Engineer: How does a small helical binder fit a surface that sets acidic side chains beside a hydrophobic patch? The target is a DUF4325 domain-containing protein from Gemmatimonadota, possibly just one domain of it.

Target: MSMHIDVGTVLRGTVCDLYSNLVTRPTGAAVRTAIEQQVSESPRPEVTTIDFSQVNLLDFSCADEIVAKLLLRYTSDDGQPGYLTFRGIHDGHIDPIETVLERHALALVSWHEGEAELFGHVEEVERAHWDVVCDHGPLTAEDVARMLHVAAPAARQQLDLLVRRRLLMIREDDCYAVPGTVRGTP

Starting minibinder, 63 residues: SKNLIRYIVRVAAKRFKKRYRGKGSKEEMYKDIKKKIKKYMKENGIDPDLFTDEELLEIIKSA

Modelled complex:
Amino acid sequence: MSMHIDVGTVLRGTVCDLYSNLVTRPTGAAVRTAIEQQVSESPRPEVTTIDFSQVNLLDFSCADEIVAKLLLRYTSDDGQPGYLTFRGIHDGHIDPIETVLERHALALVSWHEGEAELFGHVEEVERAHWDVVCDHGPLTAEDVARMLHVAAPAARQQLDLLVRRRLLMIREDDCYAVPGTVRGTP
Amino acid sequence: SKNLIRYIVRVAAKRFKKRYRGKGSKEEMYKDIKKKIKKYMKENGIDPDLFTDEELLEIIKSA
């Protein structure tokens, strides 16, 4: 089960009908609180998509209040079950989002036109393991190890780290997949 | 392994391609991205000559 939240719609419901700028920390906090309330009222979605496509400006304060604080809700020790994905991140959003992700040692999965991309603080070996799953997945740890020419236990360690960071999902068939990947044959 | 490093470089190439704002031909873009990749490799302790220029271009084109 999945959920889609249009941040622009939430922002306009919080401020006014024509407003499209995520600027100032109080505005960001209000939008995050509204998002959190929508999520709490839904029956446990596996994947929640946060859509920035209708957001014009995004400053550091709002990126911190919305992107960083939502991600922390999921990745903490007693965190929210499920996964976040993002879409609609424009060129003007990238710098504030990357800055807050690096500041908090966080990362996120962003979808654009059916392709996923990893933003934020991720070590290069982790990025390579994620990329293999993104391009060729769903895959087992043994599949990834074969493709990268690494030992299977080492690949599993990297893939499990990515699952703990909520950047990959592990399926019942022991395959890893990017959150937001459409369910289909393995 | 060399194949792991190939994937690391491929990920960097994808990001450089997505963020490229030059107005030249595709060939000029690939040349510019190759320069960025060699700088990136140095910064990450990877020998920038691990791949030949032809191998780097193939990674960039396919990324």
């Amino acid at each position: 089960m999945s959920m889609h939240i249009d941040v622009g719609t939430v922002l306009r419901g919080t401020v006014c009908d024509l407003y499209s700028n995520l600027v100032t920390r109080p505005t960001g906090a209000a939008v995050r609180t509204a998002i959190e309330q929508q999520v709490s009222e839904s029956p446990r979605p596996e994947v929640t998509t946060i859509d920035f496509s209708q957001v014009n400006l995004l400053d550091f304060s709002c990126a911190d209040e919305i992107v960083a604080k939502l991600l922390l809700r999921y990745t903490s020790d007693d965190g929210q079950p499920g996964y976040l994905t993002f879409r609609g991140i424009h060129d003007g959003h990238i710098d504030p989002i990357e800055t807050v992700l690096e500041r908090h040692a966080l990362a996120l999965v962003s979808w654009h036109e059916g392709e996923a991309e990893l933003f934020g603080h991720v070590e290069e070996v982790e990025r390579a393991h994620w990329d293999v799953v993104c391009d060729h997945g769903p895959l087992t740890a043994e599949d990834v190890a074969r493709m990268l020419h690494v030992a299977a236990p080492a690949a599993r360690q990297q893939l499990d780290l990515l699952v703990r960071r909520r950047l990959l999902m592990i399926r019942e068939d022991d395959c890893y997949a990017v959150p937001g990947t459409v369910r289909g044959t393995p | 392994s060399k194949n792991l490093i190939r994937y690391i470089v491929r990920v960097a190439a994808k990001r450089f391609k997505k963020r490229y704002r030059g107005k030249g031909s595709k060939e000029e873009m690939y040349k510019d991205i190759k320069k960025k990749i060699k700088k990136y490799m140095k910064e990450n302790g990877i020998d920038p000559d691990l791949f030949t220029d032809e191998e780097l271009l193939e990674i960039i084109k396919s990324a």

Analyst: The binder's first helix makes most of the contacts, running from target L148 past the acidic D131 and D135 toward E117. All structures and binding outcomes here are computational estimates, and none has been measured.

Engineer: Each step mutates the current lead. What does L4R in helix 1 do?

Analyst: Predicted binding is weaker. Binder L4 rests against target L148, and the arginine variant has no reliable pose. A charged group probably suits this hydrophobic spot poorly.

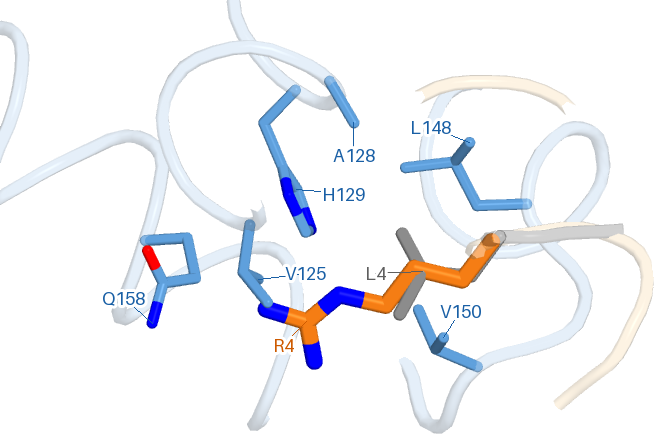
L4R overlaid on the earlier pose near target L148 and V150, with the old side chain gray, the new one orange and target residues blue. Each close-up shows one of several predicted models, with close polar atoms joined by dashes; the text goes by what most predictions agree on, which may be fewer bonds.

Engineer: And N44M, in helix 2?

Analyst: It is a poorer predicted binder. Binder N44 only grazes target E124, and the variant cannot be placed with confidence. So marginal a contact does not explain the loss.

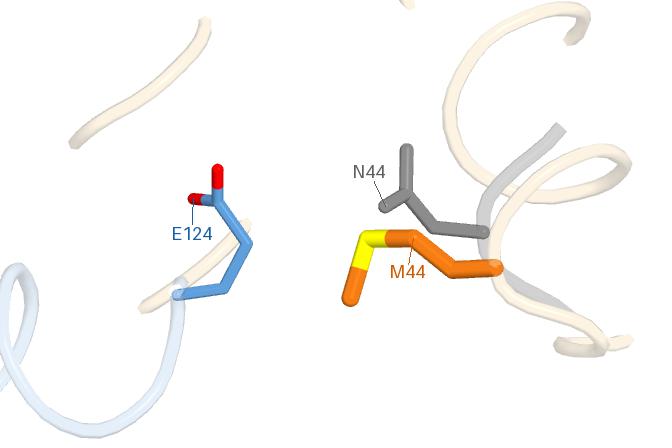
N44M beside target E124.

Engineer: What about L4F?

Analyst: Predicted binding is weaker, and the pose is uncertain. Phenylalanine is hydrophobic like the leucine that meets target L148, so, taken with L4R, this suggests that size and shape matter here too. Binder L4 stays.

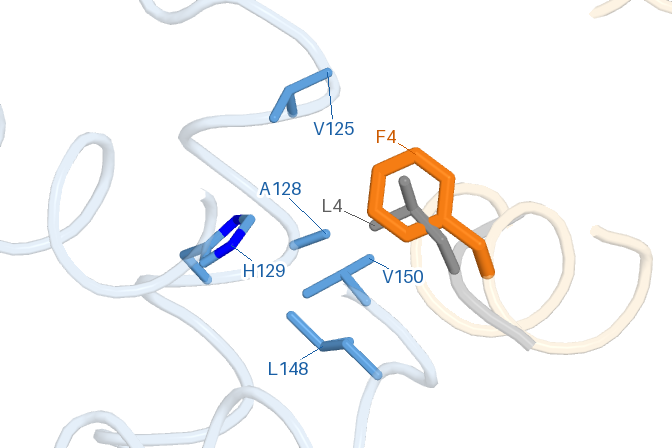
L4F with target A128, L148 and V150.

Engineer: How does R15E in helix 1 fare?

Analyst: It gives a poorer predicted binder. Binder R15 lies near target R127, so reversing its charge might seem to remove a repulsion. Yet no dependable pose emerges, perhaps because the wider surface is acidic.

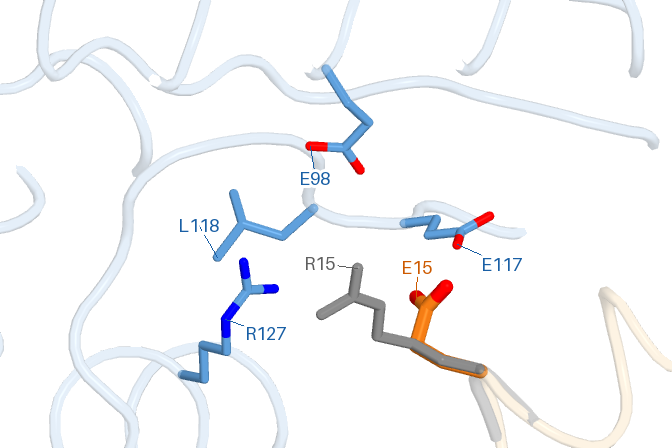
R15E overlaid on the earlier pose near target E98, E117 and R127.

Engineer: What happens with N3V, at the start of helix 1?

Analyst: Predicted binding is stronger, and this becomes the current lead. Binder N3 hydrogen-bonds to the backbone of target M147 and touches H149. Valine gives up that bond but lies against both L148 and H149, so nonpolar contact appears to be worth more here.

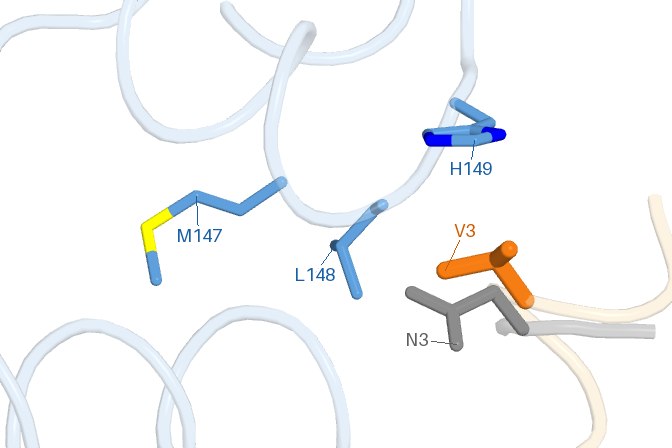
N3V with target M147, L148 and H149.

Engineer: And R19T, at the other end of that helix?

Analyst: It is a poorer predicted binder. In the current lead, R19 forms a salt bridge with target E117. The variant's placement is unclear, but threonine is short and neutral, so it probably cannot replace that pairing.

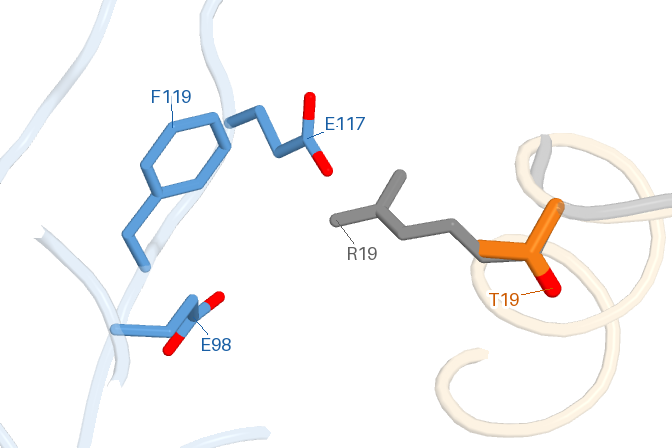
R19T overlaid on the earlier pose near target E98, E117 and F119.

Engineer: What does V3P do?

Analyst: It weakens predicted binding. Binder V3 touches target L148 and H149, while proline keeps only H149. That supports the idea that reaching L148 is valine's advantage, and V3 stays.

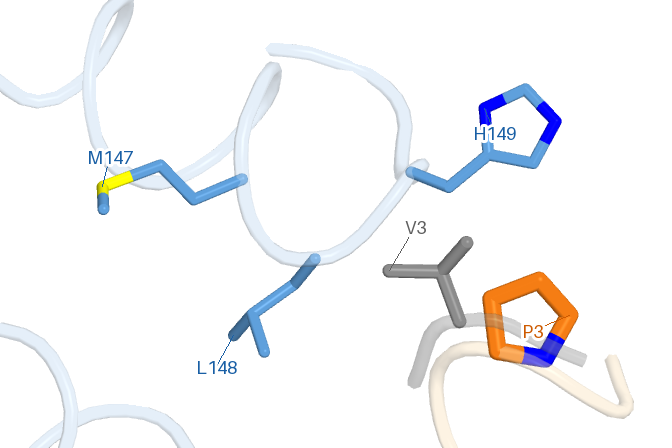
V3P beside target M147, L148 and H149.

Engineer: How about I8T, within helix 1?

Analyst: Predicted binding is far weaker, with no trustworthy pose. Binder I8 sits against target E124. Threonine keeps the branched shape but is smaller and more polar, which may spoil the packing. Even a glutamate has a hydrocarbon stem that a nonpolar neighbour can cover.

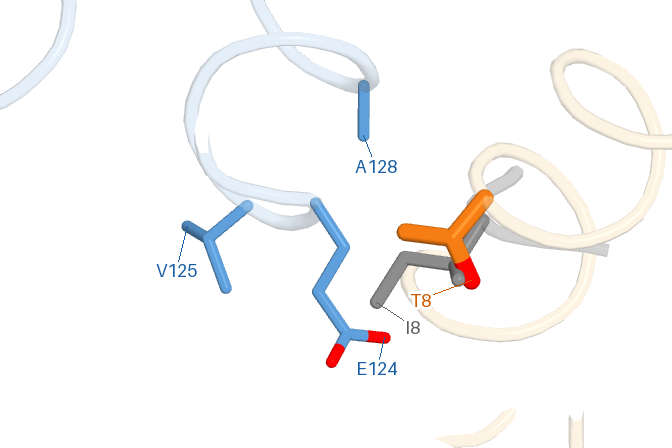
I8T with target E124, V125 and A128.

Engineer: And Y7I, next door?

Analyst: Predicted binding is about the same, so the current lead keeps Y7. The tyrosine contacts target V132 and L148, whereas isoleucine contacts A128 and L148, and binder V11 loses touch with target R127. The aromatic ring seems dispensable.

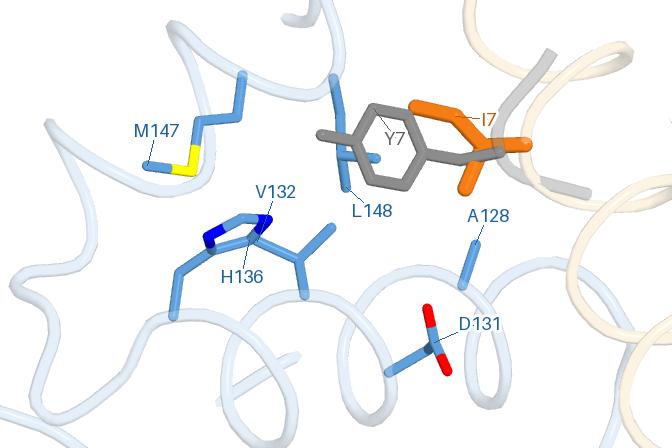
Y7I among target A128, V132 and L148.

Engineer: What comes of I8S?

Analyst: It is a far poorer predicted binder, and its position on the target is unresolved. Serine offers even less hydrocarbon than threonine to lay against target E124. Both mutations point to a need for nonpolar bulk at binder position 8.

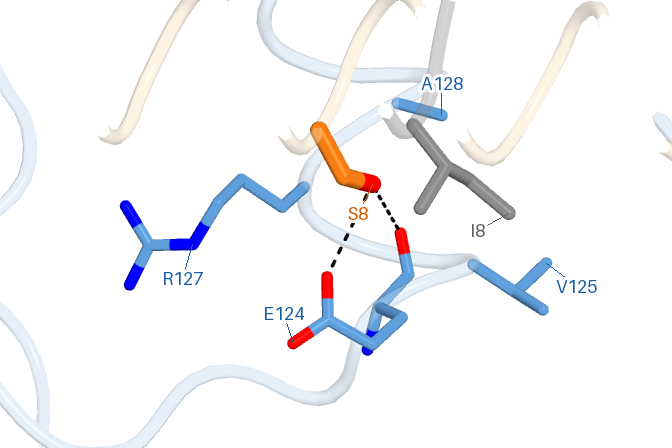
I8S near target E124, V125, R127 and A128.

Engineer: What about K14N, further along helix 1?

Analyst: Predicted binding is weaker. Binder K14 makes salt bridges with target D131 and D135. The variant has no reliable pose, but a shorter, uncharged amide would presumably forfeit that attraction.

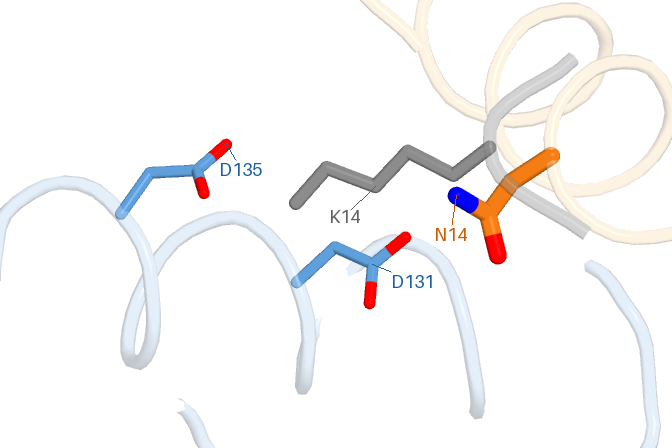
K14N with target D131 and D135.

Engineer: How does R15K compare?

Analyst: It is a poorer predicted binder, with an uncertain placement. In the current lead, R15 forms a salt bridge with target E124 and lies against R127 despite their like charges. Since both lysine and glutamate fall short, arginine's reach and flat guanidinium group may matter beyond charge alone.

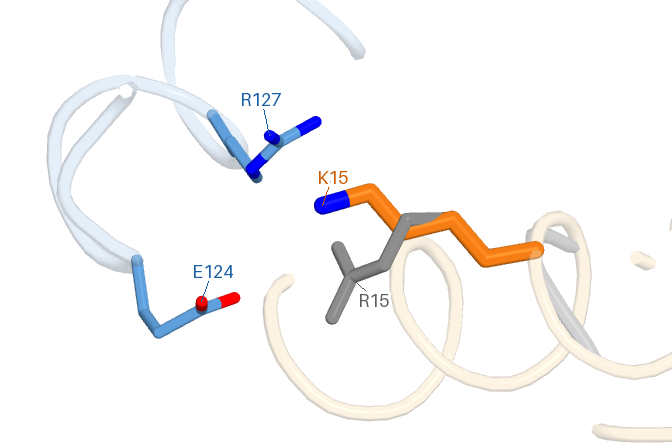
R15K overlaid on the earlier pose beside target E124 and R127.

Engineer: And K18F, late in helix 1?

Analyst: Predicted binding is weaker. Binder K18 has a salt bridge with target E117, which phenylalanine trades for packing against I94 and E117. The added contact apparently does not make up for removing a positive charge from an acidic neighbourhood.

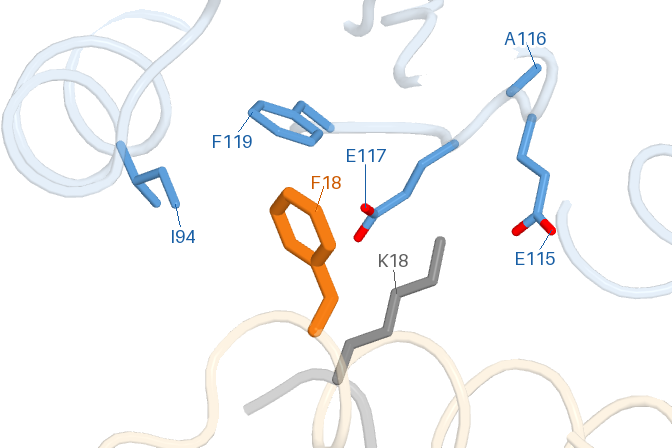
K18F near target I94, E117 and F119.

Engineer: What does Y7E do?

Analyst: It gives a far better predicted binder, which becomes the current lead. Glutamate keeps tyrosine's contacts with target V132 and L148 and adds A128. Elsewhere, binder S1 gains contact with target H149, and binder I8 with target V125. A slimmer side chain may let the helix settle more closely, though isoleucine is also smaller and brings no gain. Binder E7 also sits near the like charges of target D131 and D135, so the contacts do not fully explain so large an effect.

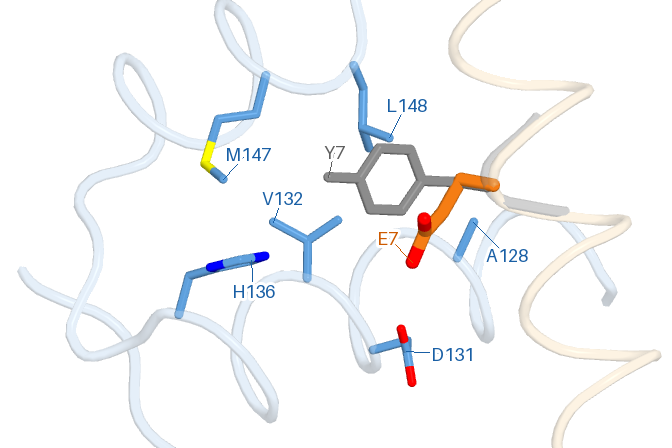
Y7E among target A128, D131, V132 and L148.

Engineer: How about K18R?

Analyst: Predicted binding is stronger, and the mutation is carried forward. Arginine preserves lysine's salt bridge to target E117 and also packs against that residue. Unlike phenylalanine, it adds contact while staying positive, which may be why it helps.

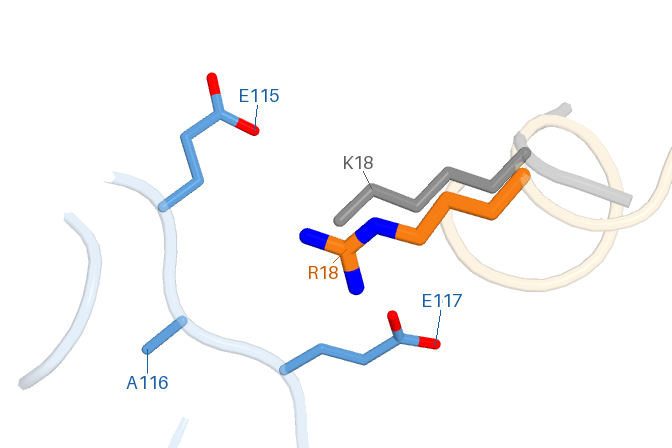
K18R with target E115, A116 and E117.

Engineer: And Y40F, in helix 2?

Analyst: It is a better predicted binder and becomes the current lead. Binder Y40 hydrogen-bonds to target E124 and rests against it, while phenylalanine keeps only the packing. Binder R18 also loses its salt bridge to target E117, though they still touch. The hydroxyl may not repay the cost of shedding water, but the contacts alone do not account for the gain.

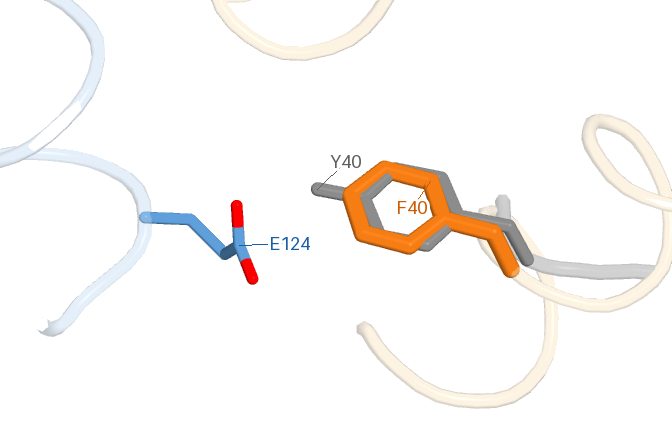
Y40F beside target E124.

Engineer: Which design comes out best overall?

Analyst: The one carrying N3V, Y7E, K18R and Y40F. Its predicted binding is far stronger than the starting design's, and its interface is modelled with confidence.

Its sequence: SKVLIREIVRVAAKRFKRRYRGKGSKEEMYKDIKKKIKKFMKENGIDPDLFTDEELLEIIKSA

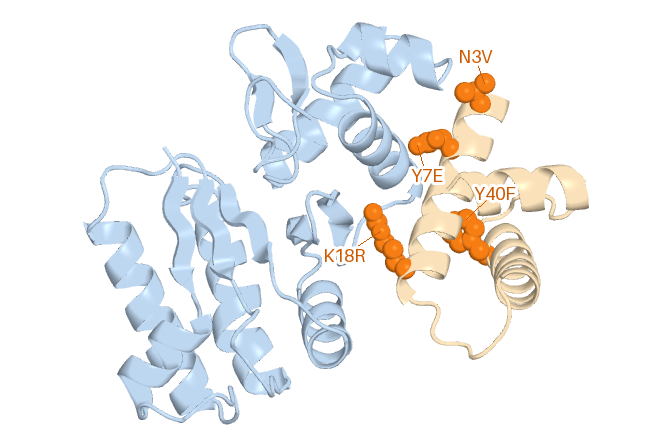
The whole final complex, with the target pale blue, the binder pale orange and the side chains that differ from the start as orange spheres.

Engineer: So what does this target want from a binder?

Analyst: The predictions favor a helix with aliphatic side chains at one end and long, positive ones further along. Binder V3 and L4 cover the patch around target L148, and binder I8 supplies nonpolar bulk against target E124 and V125. At binder position 7, glutamate is preferred to tyrosine or isoleucine, and at position 40, phenylalanine to tyrosine.

On the charged stretch, binder R10 and K14 pair with target D131 and D135, and binder R15 with target E124. Binder R18 and R19 meet target E117, and binder R21 pairs with target D91. No step varies R10 or R21, so their roles rest on modelled contacts alone.

The predictions argue most strongly against small polar residues at binder position 8. They also disfavor proline at 3, arginine or phenylalanine at 4, lysine or glutamate at 15, methionine at 44, and the neutral replacements tried at 14, 18 and 19.